# Shaping a minibinder against a bacterial TFIIS-type domain protein

The target, a bacterial TFIIS-type domain-containing protein: MSELIKEIQNGRILKNNGSWMYCNKCDKTVGYLCYSTYQDFQFDFICKCGNKGSFRLKYQTENGLTKPNEELKTVKNRLCCPNDDSPLFTIVDKNIEKVKYKVTCKKCSTTYEN

The starting design, a 69-residue helical minibinder: NRIRRLVDEGKRKVDNGESARKILNEFEDYAEEVDRKLMYYVYPAIHAYFNGDKRAFFMYLDKLLKAAQ

This is the structural model for those sequences.
């Protein structure tokens, strides 16, 4: 059984077929997590309300390929795997600055980070 | 009705095995322009599309249309 590690600072998640991420200070929606589980998902944000927060979700599994310094493809608000175009997560609020992310694509197992 | 035409076109594209990717972008644009609460249906629909889950895609498009009325 994979072990889930879930650490959230100054935000919250509401599960709904994926998960919705919120800023814990102003309650604005930050974005949408496209999968219910992630091998590795790390996201740091700054909200214009002044809040700084982070989301950390991880199922511990065997390693896939790692490509540091390779970023996700942006299509509208969607952050997509450049190999297969599947959306991994979105940032839905213009007032949210994405500071840092690291995320593993579920389809190709490649890890992307800015 | 713009949103009804987009929903019908999205369903038609999937039923015919055609790419609906441009329609997905228009759903996002519609929600951004008209009512950001519609994002609650747009992004799950897009997720279902890329997963190949036609039943869920149609379900979220139906919810999107109903919420936009």
């Amino acid at each position: 059984m994979s072990e889930l590690i879930k650490e959230i600072q100054n935000g919250r998640i509401l599960k709904n077929n994926g998960s919705w991420m919120y800023c814990n200070k102003c309650d604005k929606t930050v974005g949408y997590l496209c999968y219910s589980t992630y091998q590795d998902f790390q996201f740091d944000f700054i909200c214009k309300c002044g809040n700084k927060g982070s989301f950390r979700l991880k199922y511990q599994t065997e390693n896939g390929l790692t490509k540091p310094n390779e970023e996700l493809k942006t299509v509208k608000n969607r952050l997509c795997c450049p190999n297969d175009d599947s959306p991994l997560f979105t940032i839905v609020d213009k007032n949210i600055e994405k500071v840092k992310y690291k995320v593993t694509c579920k389809k190709c197992s490649t890890t992307y980070e800015n | 009705n713009r949103i009804r035409r987009l929903v019908d076109e999205g369903k038609r594209k999937v039923d015919n095995g055609e790419s609906a990717r441009k329609i997905l972008n228009e759903f996002e644009d519609y929600a951004e322009e008209v009512d950001r609460k519609l994002m609650y249906y747009v992004y799950p629909a897009i997720h279902a599309y890329f997963n190949g889950d036609k039943r869920a895609f149609f379900m979220y498009l139906d919810k999107l249309l109903k919420a936009a009325q």

The binder met the target mainly with its second and third helices. Helix 2 faced a charged patch formed by the target's Lys76, Arg78 and Asp85. Helix 3 lay across the target's Trp20 and Tyr32 and reached the loop holding Pro87, while helix 4 touched the target's Asn17.

All structures and binding effects here are model predictions, not experimental findings. Each variant was built on the running best and compared with it.

## Helix 2 and the charged patch

The first variant changed the binder's Asp29 to Thr, at a position that formed a salt bridge with the target's Lys76. Computed binding dropped sharply, and the model could not place the binder with confidence. Threonine is uncharged, so the lost pairing with lysine is a likely cause.

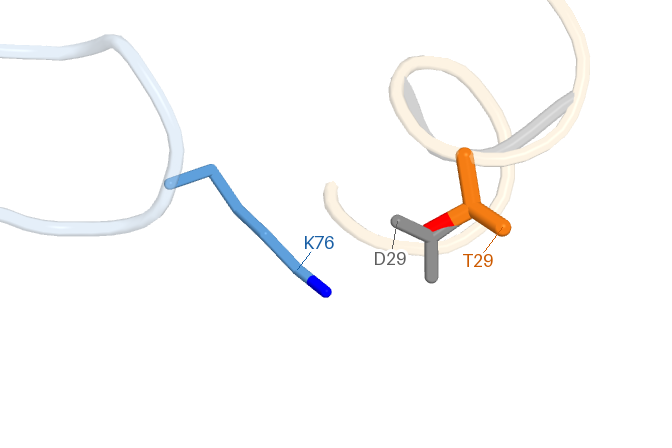
Asp29 to Thr overlaid on the earlier pose near target Lys76, with the old side chain gray, the new one orange and target residues blue. In every panel, a dashed line is a polar contact in that particular model; only those that persist from model to model count as bonds in the text.

Next came Asn25 to Tyr. The asparagine had rested against the target's Lys76 and hydrogen-bonded to Arg78. This variant underperformed in silico and had no reliable pose. An aromatic ring may be too bulky for the spot.

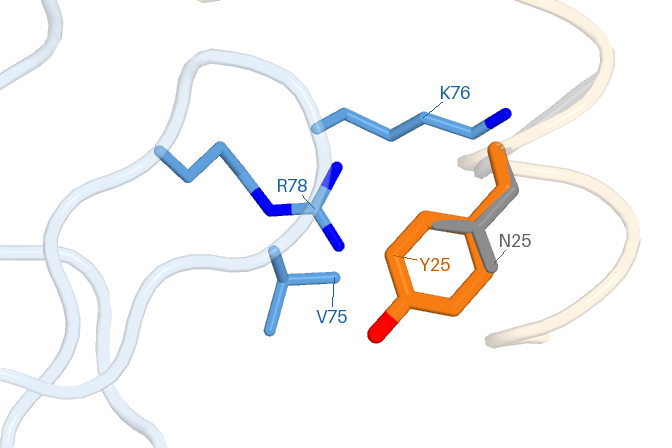
Asn25 to Tyr overlaid on the earlier pose, beside target Val75, Lys76 and Arg78.

Asn25 to Gln kept the amide that had bonded to the target's Arg78 but added a carbon. It ranked far lower, again with an uncertain pose. With the chemistry preserved, side-chain length seems to matter here.

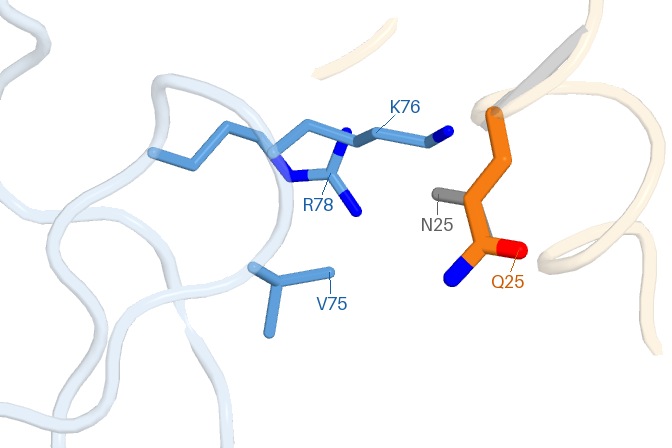
Asn25 to Gln overlaid on the earlier pose, beside target Val75, Lys76 and Arg78.

Arg21 to Lys, Lys22 to Glu and Arg36 to Phe came together. Arg21 had packed and formed a salt bridge with the target's Asp85, Lys22 had no lasting contact, and Arg36 grazed the target's Val92. Computed binding went up, making this the running best. Lys21 kept the salt bridge and Phe36 settled on Val92, while the binder's Glu32 and Tyr40 gained hydrogen bonds to the target's Asn77 and Asn16, respectively. Better hydrophobic packing or less positive charge may have helped, but no mutation can be credited alone.

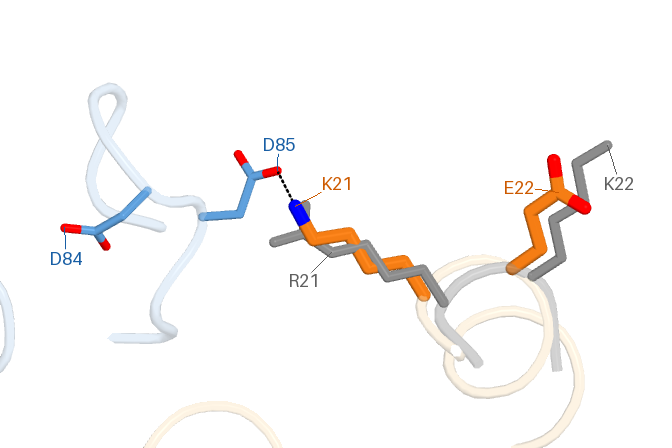
Arg21 to Lys and Lys22 to Glu, with target Asp84 and Asp85.

## Glu28 and the middle of helix 3

One variant combined Asn25 to Asp, Glu28 to Gln and Tyr43 to Ser. Asn25 and Glu28 both touched the target's Lys76 and Arg78, and Glu28 also bonded to the backbone of Asn77. Tyr43 packed against the target's Trp20, Tyr32 and Thr90 and hydrogen-bonded to Asn77. The combination underperformed badly in silico, leaving no trustworthy pose. Losing Glu28's charge or Tyr43's ring could account for that.

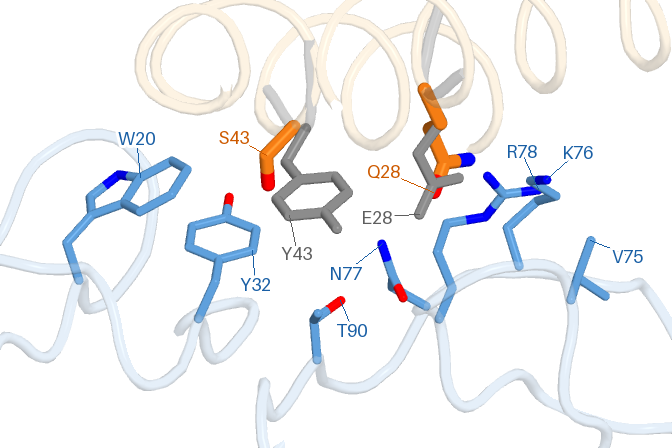
Glu28 to Gln and Tyr43 to Ser overlaid on the earlier pose, with target Trp20, Tyr32, Asn77 and Arg78.

Glu28 to Leu, on its own, replaced the carboxylate that paired with the target's Arg78 and accepted a hydrogen bond from the Asn77 backbone. Computed binding fell steeply, and the binder's placement became uncertain. Leucine can make neither interaction, which suggests that this position needs more than packing.

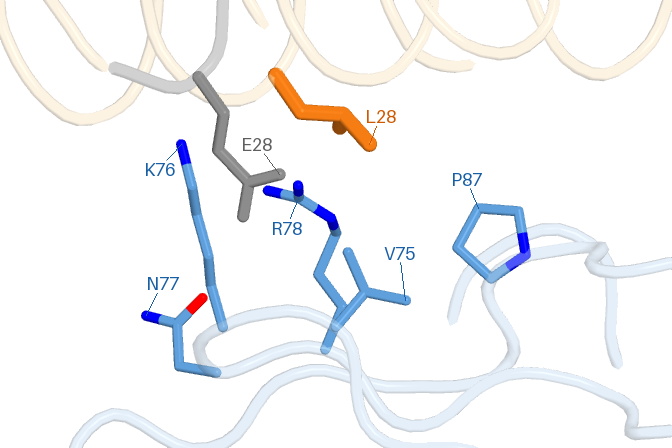
Glu28 to Leu, with target Lys76, Asn77 and Arg78.

Glu28 to Tyr was then joined by Tyr43 to Arg and Tyr60 to Ile. These altered the salt bridge to the target's Arg78, the ring against Trp20 and Tyr32, and a glancing contact with Asn17. The variant ranked much lower, with no dependable pose. Removing an acid while adding an arginine plausibly suited this basic patch poorly.

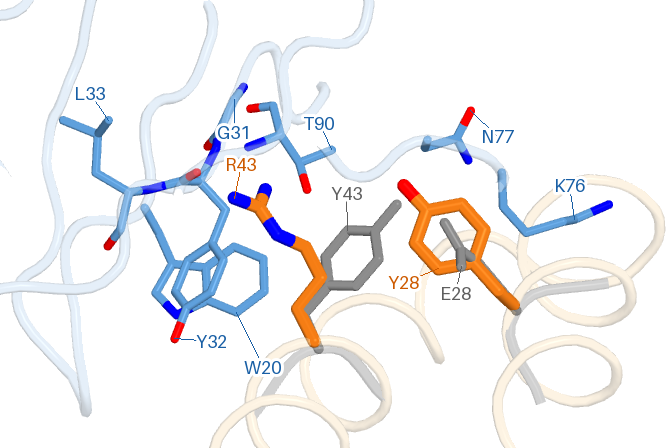
Tyr43 to Arg and Glu28 to Tyr overlaid on the earlier pose, with target Trp20, Tyr32, Lys76 and Asn77.

Another set comprised Asp29 to Glu, Pro44 to Ile and Ile46 to Met. The original residues touched the target's Lys76, Trp20 and Arg78, respectively. Computed binding went down a long way, and no convincing pose emerged. Charge was preserved, so shape may be responsible, especially as replacing a proline can change how a helix bends.

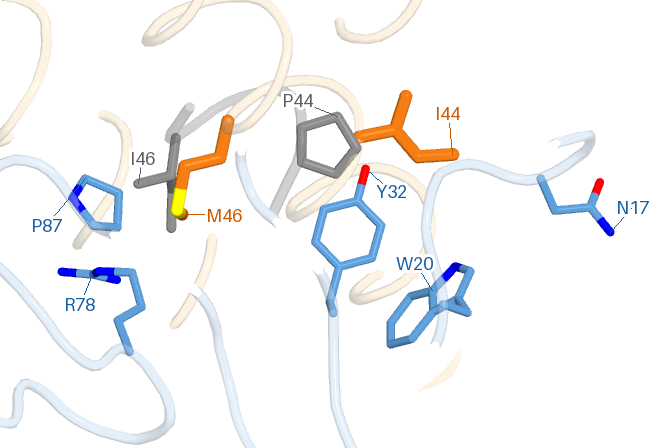
Ile46 to Met and Pro44 to Ile, with target Trp20, Tyr32, Arg78 and Pro87.

## The aromatic face of helix 3

Phe50 to Val changed the binder residue lying across the target's Asp85, Ser86 and Pro87. It ranked far below the running best and could not be placed reliably. Aromatic rings pack well against proline, and valine is probably too small to cover this loop.

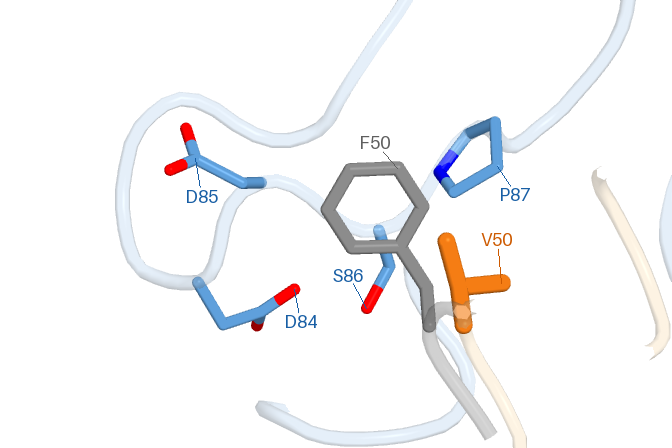
Phe50 to Val, with target Asp85, Ser86 and Pro87.

Tyr40 to Leu, Tyr43 to Gln and Phe50 to Leu followed. Both tyrosines had packed against the target's Trp20, with Tyr40 also bonding to Asn16, and Phe50 had covered the Pro87 loop. The variant strongly underperformed in silico, without a settled pose. The loss of flat aromatic surface is a likely reason, though each mutation's share is unknown.

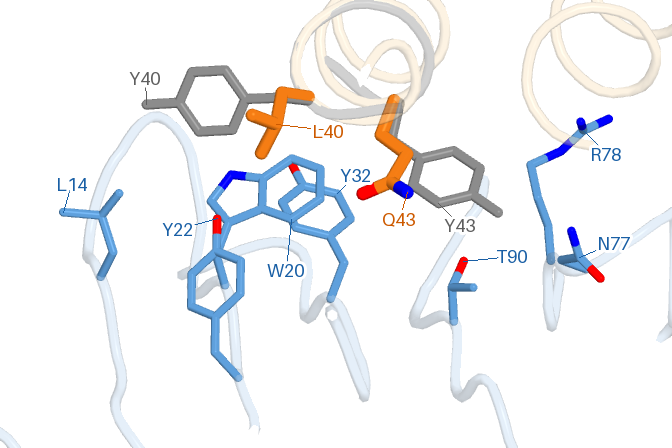
Tyr43 to Gln and Tyr40 to Leu overlaid on the earlier pose, with target Trp20, Tyr22 and Tyr32.

Met39 to Tyr altered a residue that only brushed the target's Trp20 and Asn77. Computed binding rose sharply, and the variant became the running best. Tyr39 hydrogen-bonded to Asn77, taking over from the binder's Glu32. The binder's Tyr40 switched its hydrogen bond from the target's Asn16 to Thr29, Phe36 also reached that threonine, and Glu28 packed against Arg78. A rigid ring with a polar tip apparently seated the helix better than flexible methionine.

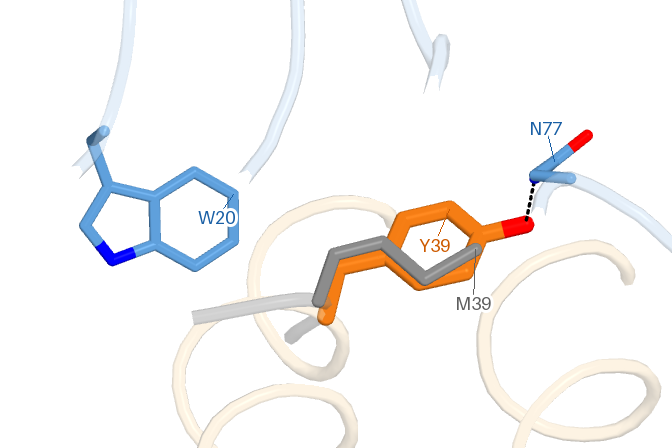
Met39 to Tyr, with target Trp20 and Asn77.

Tyr43 to Ala removed a ring that by then touched the target's Trp20, Tyr32, Arg78, Thr90 and Val92 and bonded to Asn77. The result ranked far lower. Alanine still met Trp20 and Tyr32 but lost the rest, and the binder's Phe36 left the target's Thr29. New contacts from the binder's Glu32 and Tyr39 to Asn77 did not compensate. Tyr43 appears to tie the aromatic and charged parts of the site together.

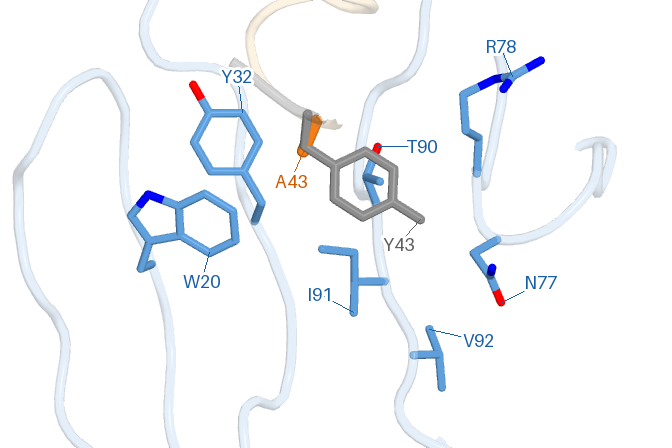
Tyr43 to Ala, with target Trp20, Tyr32, Asn77, Arg78, Thr90 and Val92.

## Positions 25 and 37

Asn25 to Asp was now tried alone, at the position touching the target's Lys76 and hydrogen-bonding to Arg78. Computed binding was essentially unchanged, and the mutation was not kept. Aspartate held the packing and turned the hydrogen bond into a salt bridge. Alongside the tyrosine and glutamine results, this suggests that compact size matters more here than charge.

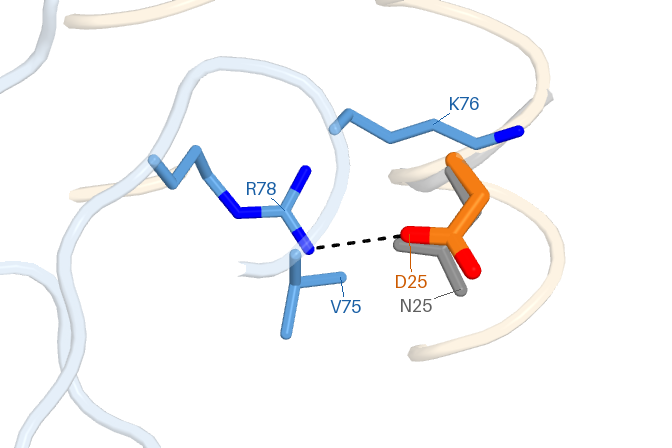
Asn25 to Asp, with target Val75, Lys76 and Arg78.

Lys37 to Asn changed a binder residue with no persistent target contact. It outperformed the running best in silico and replaced it. Asn37 made no steady contact either, but nearby Tyr40 now packed against the target's Asn16, bonded to Tyr22, and used its own backbone to bond to Asn17. The effect was presumably indirect, and the contacts do not reveal how it arose.

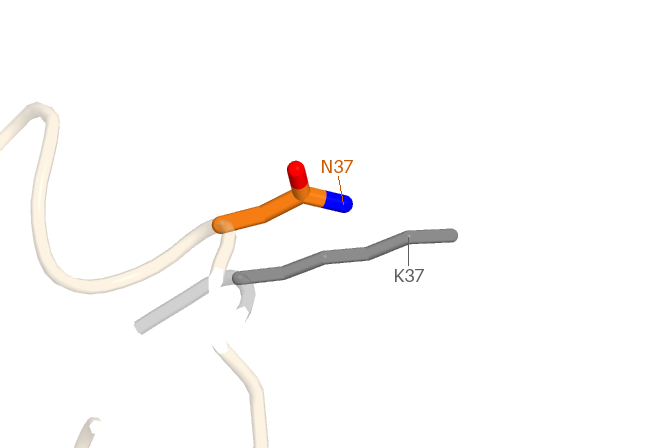
Lys37 to Asn, with no target residue near enough to be drawn.

## Across the interface helices

Glu28 to Gln, Asp29 to Gln and Glu32 to Gln turned binder acids into amides. The first two had formed salt bridges with the target's Arg78 and Lys76, while Glu32 skimmed Asn77 and Lys94. Computed binding plunged, and the pose became uncertain. Neutral hydrogen-bonding groups seem unable to replace this cluster of negative charge.

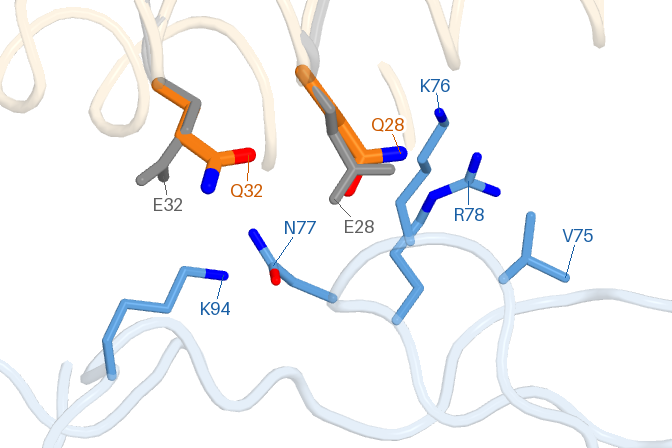
Glu28 to Gln and Glu32 to Gln overlaid on the earlier pose, with target Lys76, Asn77, Arg78 and Lys94.

Asp29 to Asn was combined with Glu32 to Tyr and His47 to Met. Asp29 had paired with the target's Lys76, Glu32 made only light contacts, and His47 hydrogen-bonded to the backbone of the target's Cys34. This variant ranked much lower and lacked a credible pose. Asparagine cannot form the salt bridge and methionine is a poor hydrogen-bond partner, so either loss could be responsible.

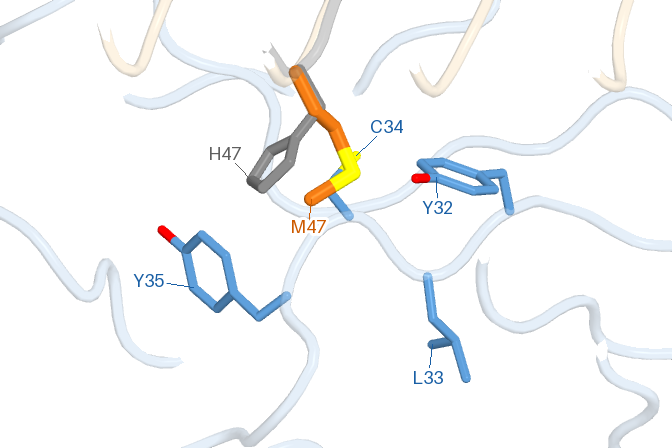
His47 to Met overlaid on the earlier pose, with target Tyr32, Leu33, Cys34 and Tyr35.

Phe36 to Val, Tyr39 to Ile and Pro44 to Thr put branched side chains along helix 3. Phe36 had packed against the target's Thr29 and Val92, Tyr39 had bonded to Asn77, and Pro44 had rested on Asn17 and Tyr32. The variant underperformed by a wide margin in silico. Ile39 found Trp20, but Val36 and Thr44 made no stable contact, and Tyr40 lost the target's Asn16, Asn17 and Tyr22. The replacements probably fitted this surface less closely.

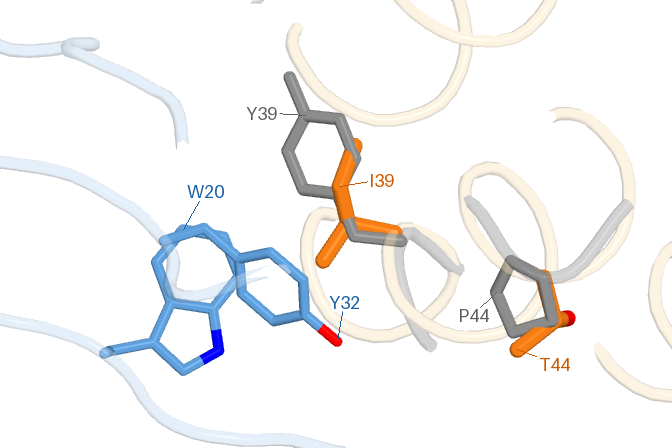
Tyr39 to Ile and Pro44 to Thr, with the old binder overlaid on the new pose beside target Trp20 and Tyr32.

Lys21 to Tyr came with Asn25 to Asp and Tyr60 to Leu. Lys21 had paired with the target's Asp85, Asn25 touched Lys76 and Arg78, and Tyr60 lay against Asn17. The variant ranked higher and became the running best. Tyr21 both packed against Asp85 and hydrogen-bonded to it, Asp25 formed a salt bridge with Arg78, and Leu60 lost steady contact. Since Asp25 alone had made little difference earlier, Tyr21 is a plausible contributor, but it was never isolated.

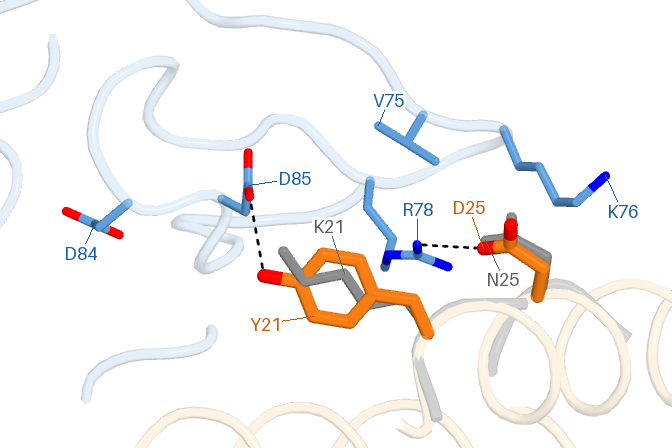
Asn25 to Asp and Lys21 to Tyr, with target Lys76, Arg78 and Asp85.

## What this target wants from a binder

That variant was the best overall: NRIRRLVDEGKRKVDNGESAYEILDEFEDYAEEVDFNLYYYVYPAIHAYFNGDKRAFFMLLDKLLKAAQ

It carried Arg21 to Tyr, Lys22 to Glu, Asn25 to Asp, Arg36 to Phe, Lys37 to Asn, Met39 to Tyr and Tyr60 to Leu. It ranked far above the starting design, with a confidently predicted interface.

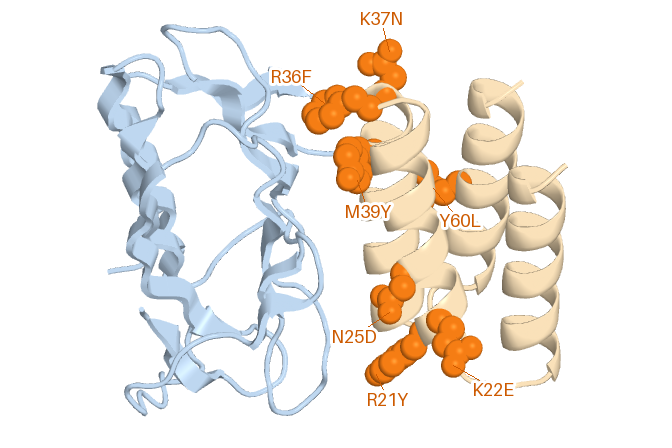
The final complex, with the target pale blue, the binder pale orange and side chains differing from the start as orange spheres.

On helix 2, the predictions favored acids facing the target's Lys76 and Arg78: Glu28 and Asp29, supported by a compact Asn or Asp at 25. Binder position 21 could meet the target's Asp85 with either a basic residue or tyrosine.

On helix 3, they favored aromatic rings: Tyr43 against the target's Trp20 and Tyr32, Tyr39 bonding to Asn77, and Phe50 over the Pro87 loop. Asparagine was preferred to lysine at 37, despite making no steady contact. The binder's Phe36, Tyr40, Pro44, Ile46 and His47 also belonged to the interface, though none was tested alone.

The changes to avoid, according to the predictions, were neutralizing binder positions 28 or 29, lengthening the side chain at 25, and trading the rings at 43 or 50 for small residues.